Changing a minibinder against a Mor transcription activator domain

Target, a Mor transcription activator domain-containing protein from Bacillota: MQNMDVSSIKCEYLNGAYNELANLLGIEAVLKIHAAYRGQQITFPVQLFSKDFLRKQIVEEYNGSNIKQLATKYGYSEKWIRKILKSSLEDEKCGQ

Starting minibinder, 84 residues: NPEDDAFDERIRREHGVEVVPLDGDEDNAGIRIDFDKLFERSSPLVVRAVFETLIAFLRRGRPASYREARRALRRAVRRALAAQ

Predicted complex (target, then binder):
């Protein structure tokens, strides 16, 4: 096989596993994944956003009575929202 | 469940993928992937199932417990193996 221009690579040219992944994600994503992670072991957190980002947003929007609305908006349980607020409110007391 | 635990161990051993807890937080799980093992030892359908599981959690936008993530990965891989 001669060297191919990357811009001309089609899904059909790929090894079966990478071909199937390209059907899922698109060929550009697969090429980046292959280049970045071949030979590695990676742990992907299932939570996309950091707790710090979520805490900042929830604290900014919290008004004392909107926990149910926050839970609905962010897709978390009320327990989880209260947990985040509890840790943030304690920090605010200390950081007066 | 011993049967589920045995299947999860099979997935880890044979495909190089497992769910791991992150820092003892019940709502903080990760999917650990050994890329060489996964791509060398798994059918295209199993590889797809692993990434679809991860993507589904990322798009969901809320936490998943260690147990929930394990169940989802196990179910996805079972379906892929049954379909090949």
């Amino acid at each position: 096989m001669q060297n191919m221009d990357v811009s001309s690579i089609k899904c059909e040219y790929l090894n079966g596993a990478y071909n199937e992944l390209a059907n899922l994600l698109g060929i550009e994503a697969v090429l980046k994944i292959h280049a970045a992670y071949r030979g590695q072991q990676i742990t992907f957190p299932v939570q996309l956003f950091s707790k710090d980002f979520l805490r900042k947003q929830i604290v900014e929007e919290y008004n004392g009575s909107n926990i149910k609305q926050l839970a609905t908006k962010y897709g978390y349980s009320e327990k989880w929202i209260r947990k985040i607020l509890k840790s943030s409110l304690e920090d605010e007391k200390c950081g007066q | 469940n011993p049967e589920d635990d045995a299947f999860d161990e099979r997935i880890r051993r044979e495909h190089g993928v497992e769910v791991v807890p992150l820092d003892g937080d019940e709502d903080n799980a990760g999917i650990r992937i050994d890329f060489d093992k996964l791509f060398e030892r798994s059918s295209p359908l199993v590889v797809r199932a692993v990434f679809e599981t991860l993507i589904a959690f990322l798009r969901r936008g809320r936490p998943a417990s260690y147990r929930e993530a394990r169940r989802a990965l196990r179910r996805a891989v079972r379906r892929a193996l049954a379909a090949q």

The site had two main parts. The binder's second strand and flanking residues made backbone hydrogen bonds along target Gln40 to Val46, while its second and third helices covered a largely hydrophobic patch including target Ala17, Leu21, Leu24 and Phe44. All structures and outcomes here were computed, and none was tested experimentally. Each step changed the baseline, meaning the best design so far.

Step 1 put serine in place of binder Ile31 and tryptophan in place of Pro63, and predicted affinity was far lower. Ile31, in the strand, had bonded to target Phe44's backbone and touched Val46, while loop residue Pro63 had rested on target Tyr76. No reliable complex emerged, so lost hydrophobic contact and added bulk both remained possible causes. Neither change was kept.

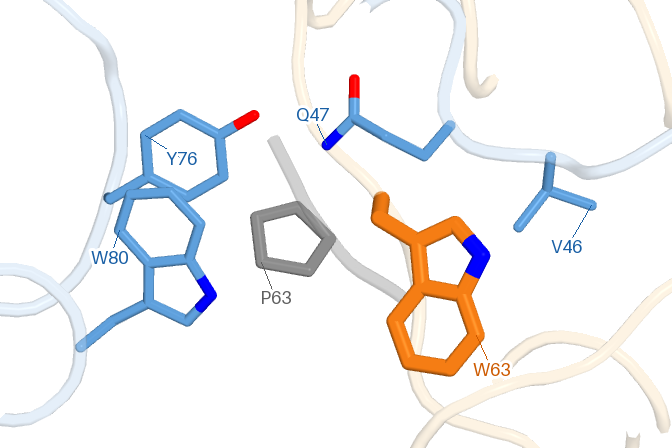
Tryptophan in place of Pro63, overlaid on the earlier pose near target Tyr76 and Trp80, with the old side chain gray, the new one orange and target residues blue. Dashes in these pictures mark polar contacts in a single prediction; a bond that most other predictions lack is treated as absent in the text.

Step 2 tried histidine in place of binder Phe35 and glycine in place of Pro63, and the modelled interaction got stronger. In the second helix, Phe35 had touched target Ile33, Tyr37, Ile42 and Phe44. Histidine kept the Tyr37 contact and a backbone bond to Gln40, reached Arg38 and hydrogen-bonded to Tyr18, which phenylalanine's ring cannot do. Gly63, with the backbone NH that proline lacks, bonded to target Tyr74's backbone, and binder Arg62 gained contact with Lys73 and Tyr74. Either change could have helped, and both entered the baseline.

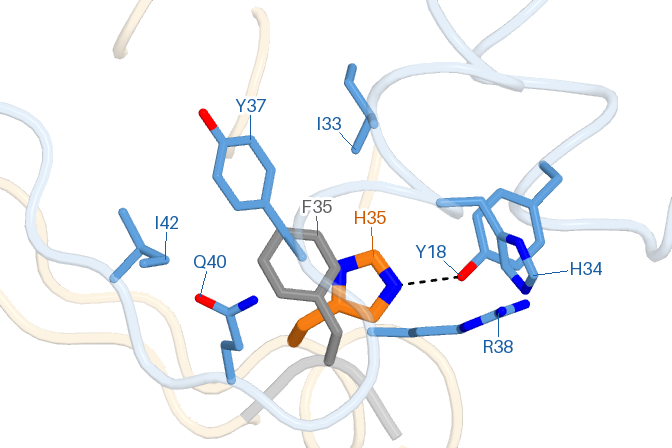
Histidine in place of Phe35, with target Tyr18, Tyr37, Arg38 and Gln40.

With glutamate in place of binder Asp27, step 3 left predicted affinity about the same. This loop residue already hydrogen-bonded to target Ser77. The longer acid also reached Ser77's backbone and Trp80, to no apparent benefit, so aspartate stayed.

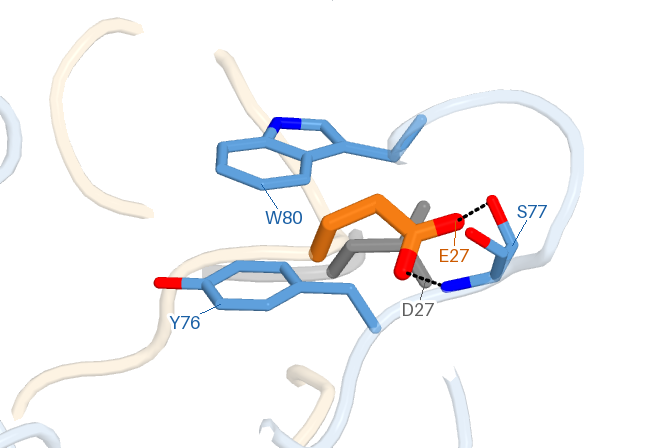
Glutamate in place of Asp27, beside target Ser77 and Trp80.

Step 4, with glutamate in place of binder Asp36 and phenylalanine in place of Leu54, was far inferior by the score. Asp36 had hydrogen-bonded to target Gly39's backbone, and Leu54, in the third helix, had lain against target Phe44. Larger residues may have crowded these spots, but the model found no convincing pose to inspect. Both were dropped.

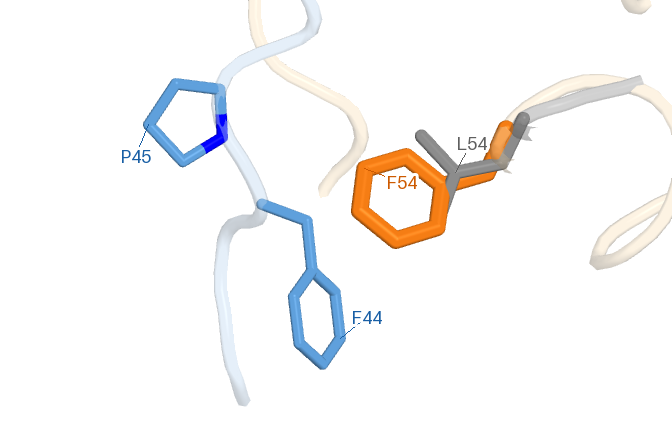
Phenylalanine in place of Leu54, near target Phe44 and Pro45.

Step 5 combined methionine in place of binder His35, asparagine in place of Arg48 and tyrosine in place of Glu52, and the modelled interaction got much weaker. Methionine could not reproduce histidine's bond to target Tyr18, and asparagine lacked the charge for Arg48's salt bridge with target Glu20. Glu52 had touched target Leu24. The placement became too uncertain to separate these effects, and the baseline stood.

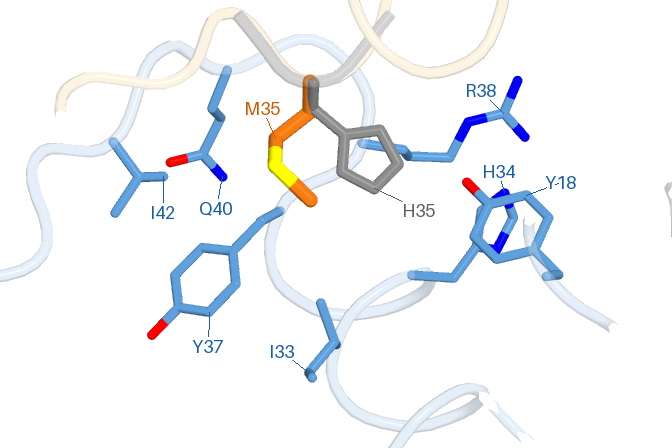
Methionine in place of His35, among target Tyr18, Ile33 and Tyr37.

In step 6, arginine in place of binder Val47 made predicted affinity far lower. Valine, in the third helix, had sat against target Ala17, and with arginine there was no dependable docking. A long, charged side chain probably did not fit that close, nonpolar contact. Valine remained.

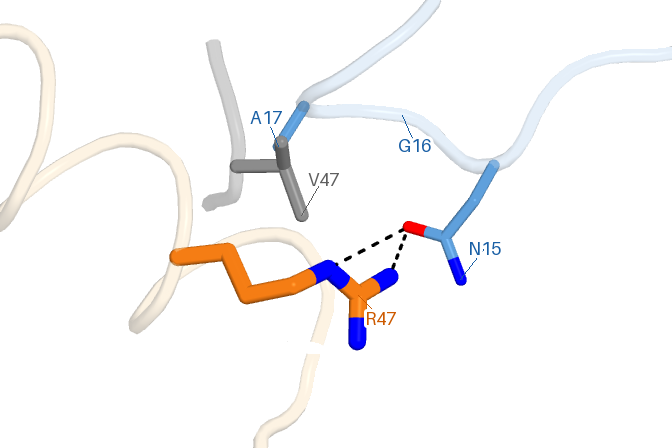
Arginine in place of Val47, near target Gly16 and Ala17.

Step 7 placed tryptophan in place of binder Phe51, and predicted affinity was higher. From the third helix, phenylalanine had reached only target Leu21, whereas tryptophan also met target Ile33 and Phe44. The larger ring probably filled spare hydrophobic space between the target's helices and its strand. This single change was carried forward.

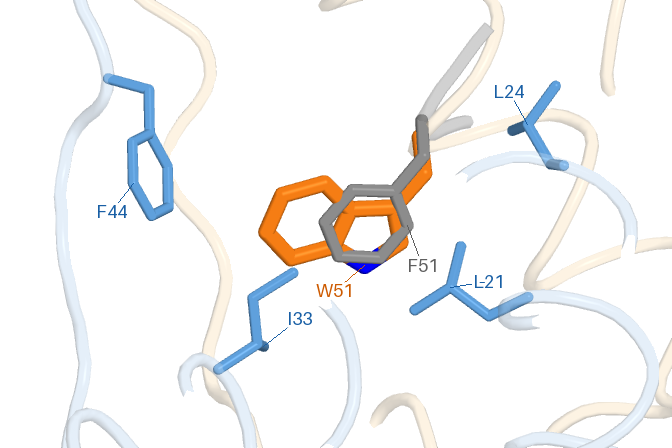
Tryptophan in place of Phe51, with target Leu21, Ile33 and Phe44.

Step 8 brought aspartate in place of binder Asn28, leucine in place of Ile31 and leucine in place of Val47, and the result was far inferior by the score. In the loop, Asn28 had only grazed target Tyr76, while aspartate formed a salt bridge with target Lys51. Leu31 kept its backbone bond but lost target Val46, and Leu47 touched Leu21 instead of Ala17. Binder Pro44 also left target Gly16 and Ala17, suggesting that the larger residue at 47 displaced the start of the helix. Nothing was kept.

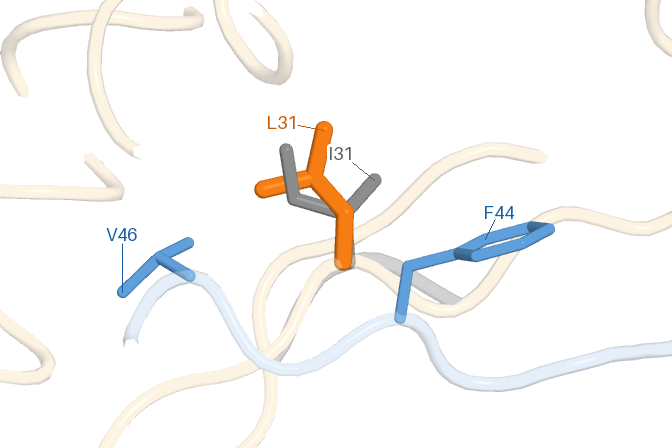
Leucine in place of Ile31, beside target Phe44 and Val46.

Step 9 used aspartate in place of binder Asn28, phenylalanine in place of Ile33 and phenylalanine in place of Leu38, and the modelled interaction got stronger. Asp28 again paired with target Lys51, so the leucines looked the likelier problem in step 8. In the strand, Phe33 retained isoleucine's backbone bond to target Ile42 and contact with Phe44. Position 38, in the second helix, had no lasting target contact with either residue, while binder Trp51 newly reached target Leu25. The salt bridge and tighter packing were both plausible contributors, and all three changes joined the baseline.

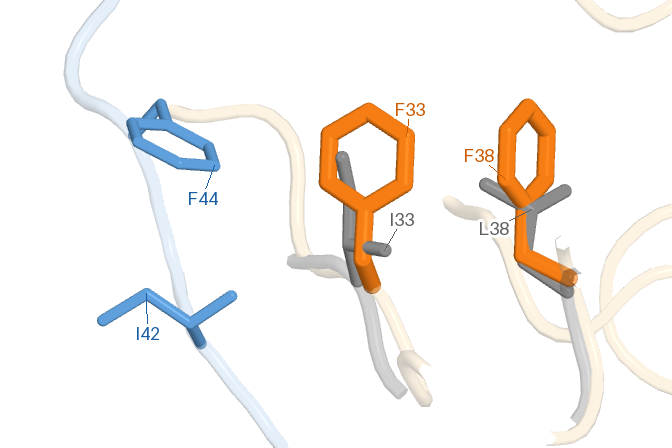
Phenylalanine in place of both Ile33 and Leu38, with target Ile42 and Phe44.

Step 10 had glutamate in place of binder Asp25 and leucine in place of Glu52, and predicted affinity hardly moved. Asp25, in a loop, had just brushed target Trp80, whereas glutamate made a salt bridge with Lys83. Leu52 touched target Leu24 as glutamate had, but binder Ile55 lost that contact and Ile31 lost target Val46. Gains and losses may have cancelled, and the baseline was retained.

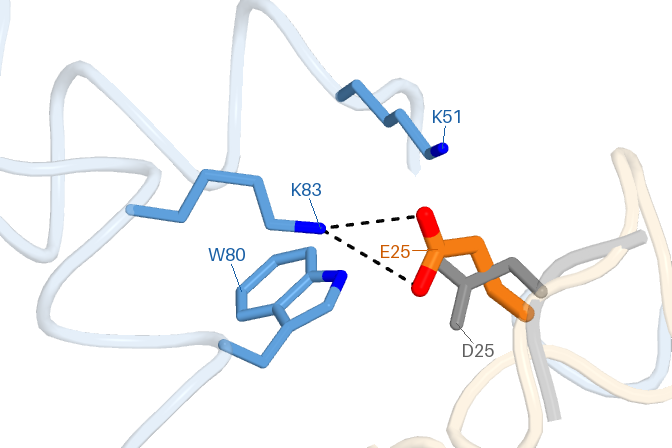
Glutamate in place of Asp25, near target Trp80 and Lys83.

Valine in place of binder Ile31, in step 11, was about level by the score. The shorter side chain no longer reached target Val46, but the backbone bond to Phe44 held. That side-chain contact thus seemed dispensable, and a poor explanation for step 8. Isoleucine stayed.

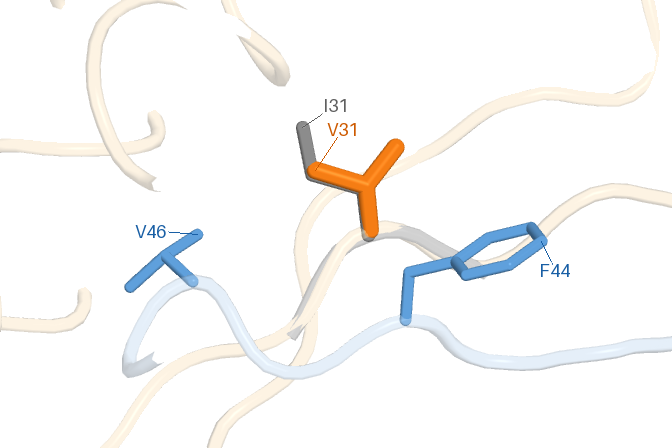
Valine in place of Ile31, beside target Phe44 and Val46.

In step 12, alanine in place of binder Val47 made the modelled interaction much weaker. Alanine still touched target Ala17, yet along the same helix binder Pro44 lost target Glu20, Trp51 lost Leu25 and Glu52 lost Leu24. Taken with the arginine and leucine variants, this suggested that valine was the size needed to seat the helix. It was retained.

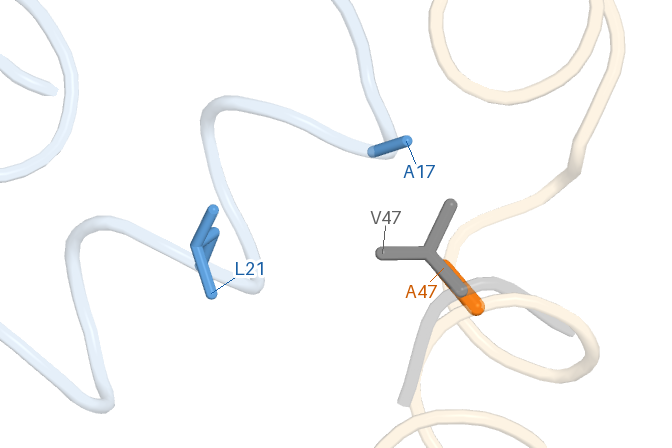
Alanine in place of Val47, facing target Ala17 and Leu21.

Step 13 introduced phenylalanine in place of binder His35, serine in place of Asp36 and phenylalanine in place of Trp51, and predicted affinity was far lower. Ser36 preserved the bond to target Gly39. Phe35, however, lost target Tyr18 and Arg38 while gaining Phe44, and Phe51 kept Leu21 but lost Leu25 and Phe44. Undoing those two earlier changes was the likely cost, though serine was not tested alone. All three were discarded.

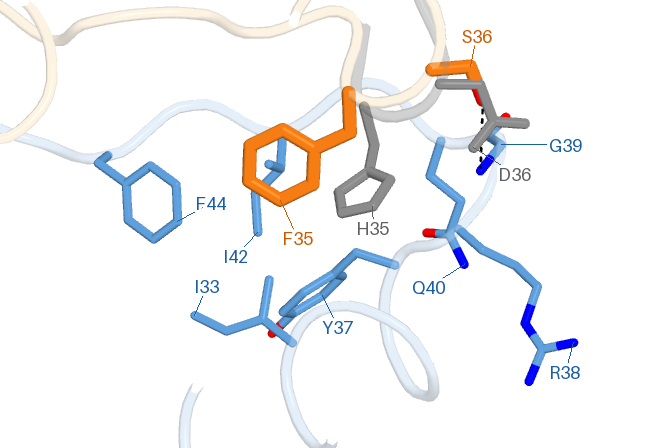
Phenylalanine in place of His35 and serine in place of Asp36, with target Tyr37, Gly39 and Phe44.

With aspartate in place of binder Phe39 and methionine in place of Arg62, step 14 was far inferior by the score. Phe39, in the second helix, had covered target Ala17, Tyr18 and Leu21. Aspartate touched only Tyr18, and binder His35 lost its bond to that residue. Met62, in the loop, kept target Tyr74 and Gly75 but lost Lys73. Trading an aromatic ring for a charge on a hydrophobic patch probably did more of the harm. Neither change survived.

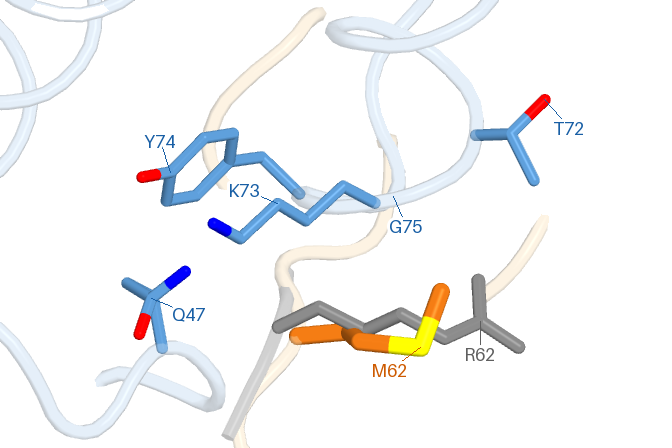
Methionine in place of Arg62, near target Lys73, Tyr74 and Gly75.

Step 15 put valine in place of binder Ala69, and the modelled interaction was essentially unchanged. Alanine, in the fourth helix, had no consistent target contact. Valine reached target Val46, but binder Ile31 lost that same residue and Arg62 lost target Lys73 and Gly75. The exchange apparently gained nothing, so alanine stayed.

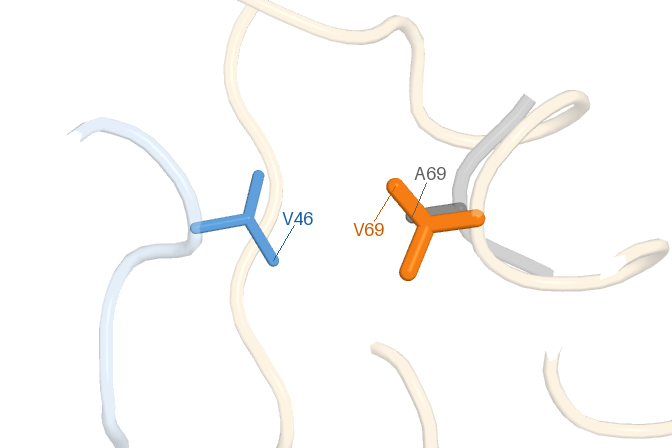
Valine in place of Ala69, next to target Val46.

Step 16 tested phenylalanine in place of binder Arg10, isoleucine in place of Leu22 and valine in place of Ala69, and predicted affinity was about the same. Position 10, in the first helix, did not steadily engage the target before or after. Loop residue Ile22 touched target Pro45 just as leucine had, and Val69 again gained target Val46 while binder Ile31 lost it. None was adopted.

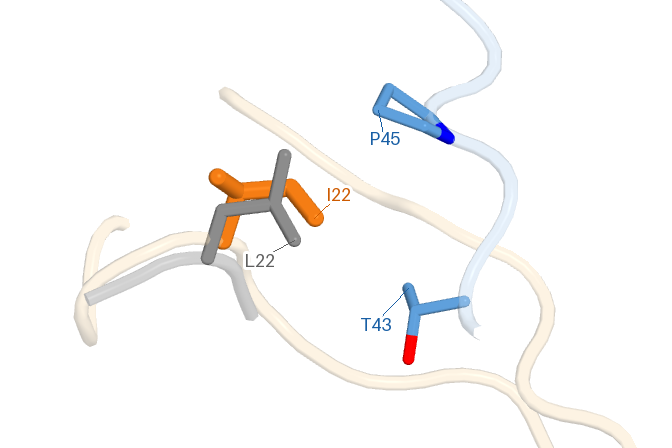
Isoleucine in place of Leu22, beside target Thr43 and Pro45.

The best design was the step 9 baseline, carrying Asp28, Phe33, His35, Phe38, Trp51 and Gly63. Its interface was confidently modelled, and its predicted affinity was far higher than the starting design's.

Its sequence: NPEDDAFDERIRREHGVEVVPLDGDEDDAGIRFDHDKFFERSSPLVVRAVWETLIAFLRRGRGASYREARRALRRAVRRALAAQ

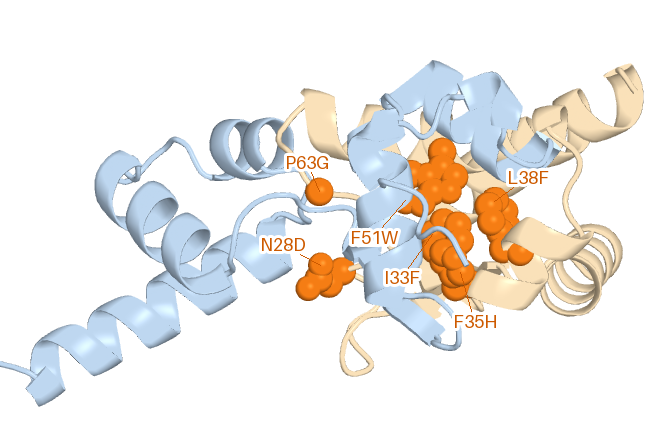
The whole final complex, with the target pale blue, the binder pale orange and side chains that differ from the start as orange spheres.

For this target, the predictions favored backbone pairing from binder positions 29, 31, 33 and 35 along target Gln40 to Val46, beside a closely fitted hydrophobic face. The clearest preferences, from single changes, were valine at binder 47 against target Ala17 and tryptophan at 51 over Leu21, Leu25 and Phe44. Combined changes gave less certain support to an aromatic residue at binder 39, histidine at 35 for target Tyr18, glycine at 63 for Tyr74's backbone and aspartate at 28 for Lys51. Binder Leu54 on target Phe44 and Arg48 paired with Glu20 were replaced only in much poorer variants, so keeping them looked prudent.

The predictions argued against charges on the hydrophobic face and against either enlarging or shrinking binder Val47. Extra peripheral contacts from binder positions 25, 27 and 69 brought no predicted gain.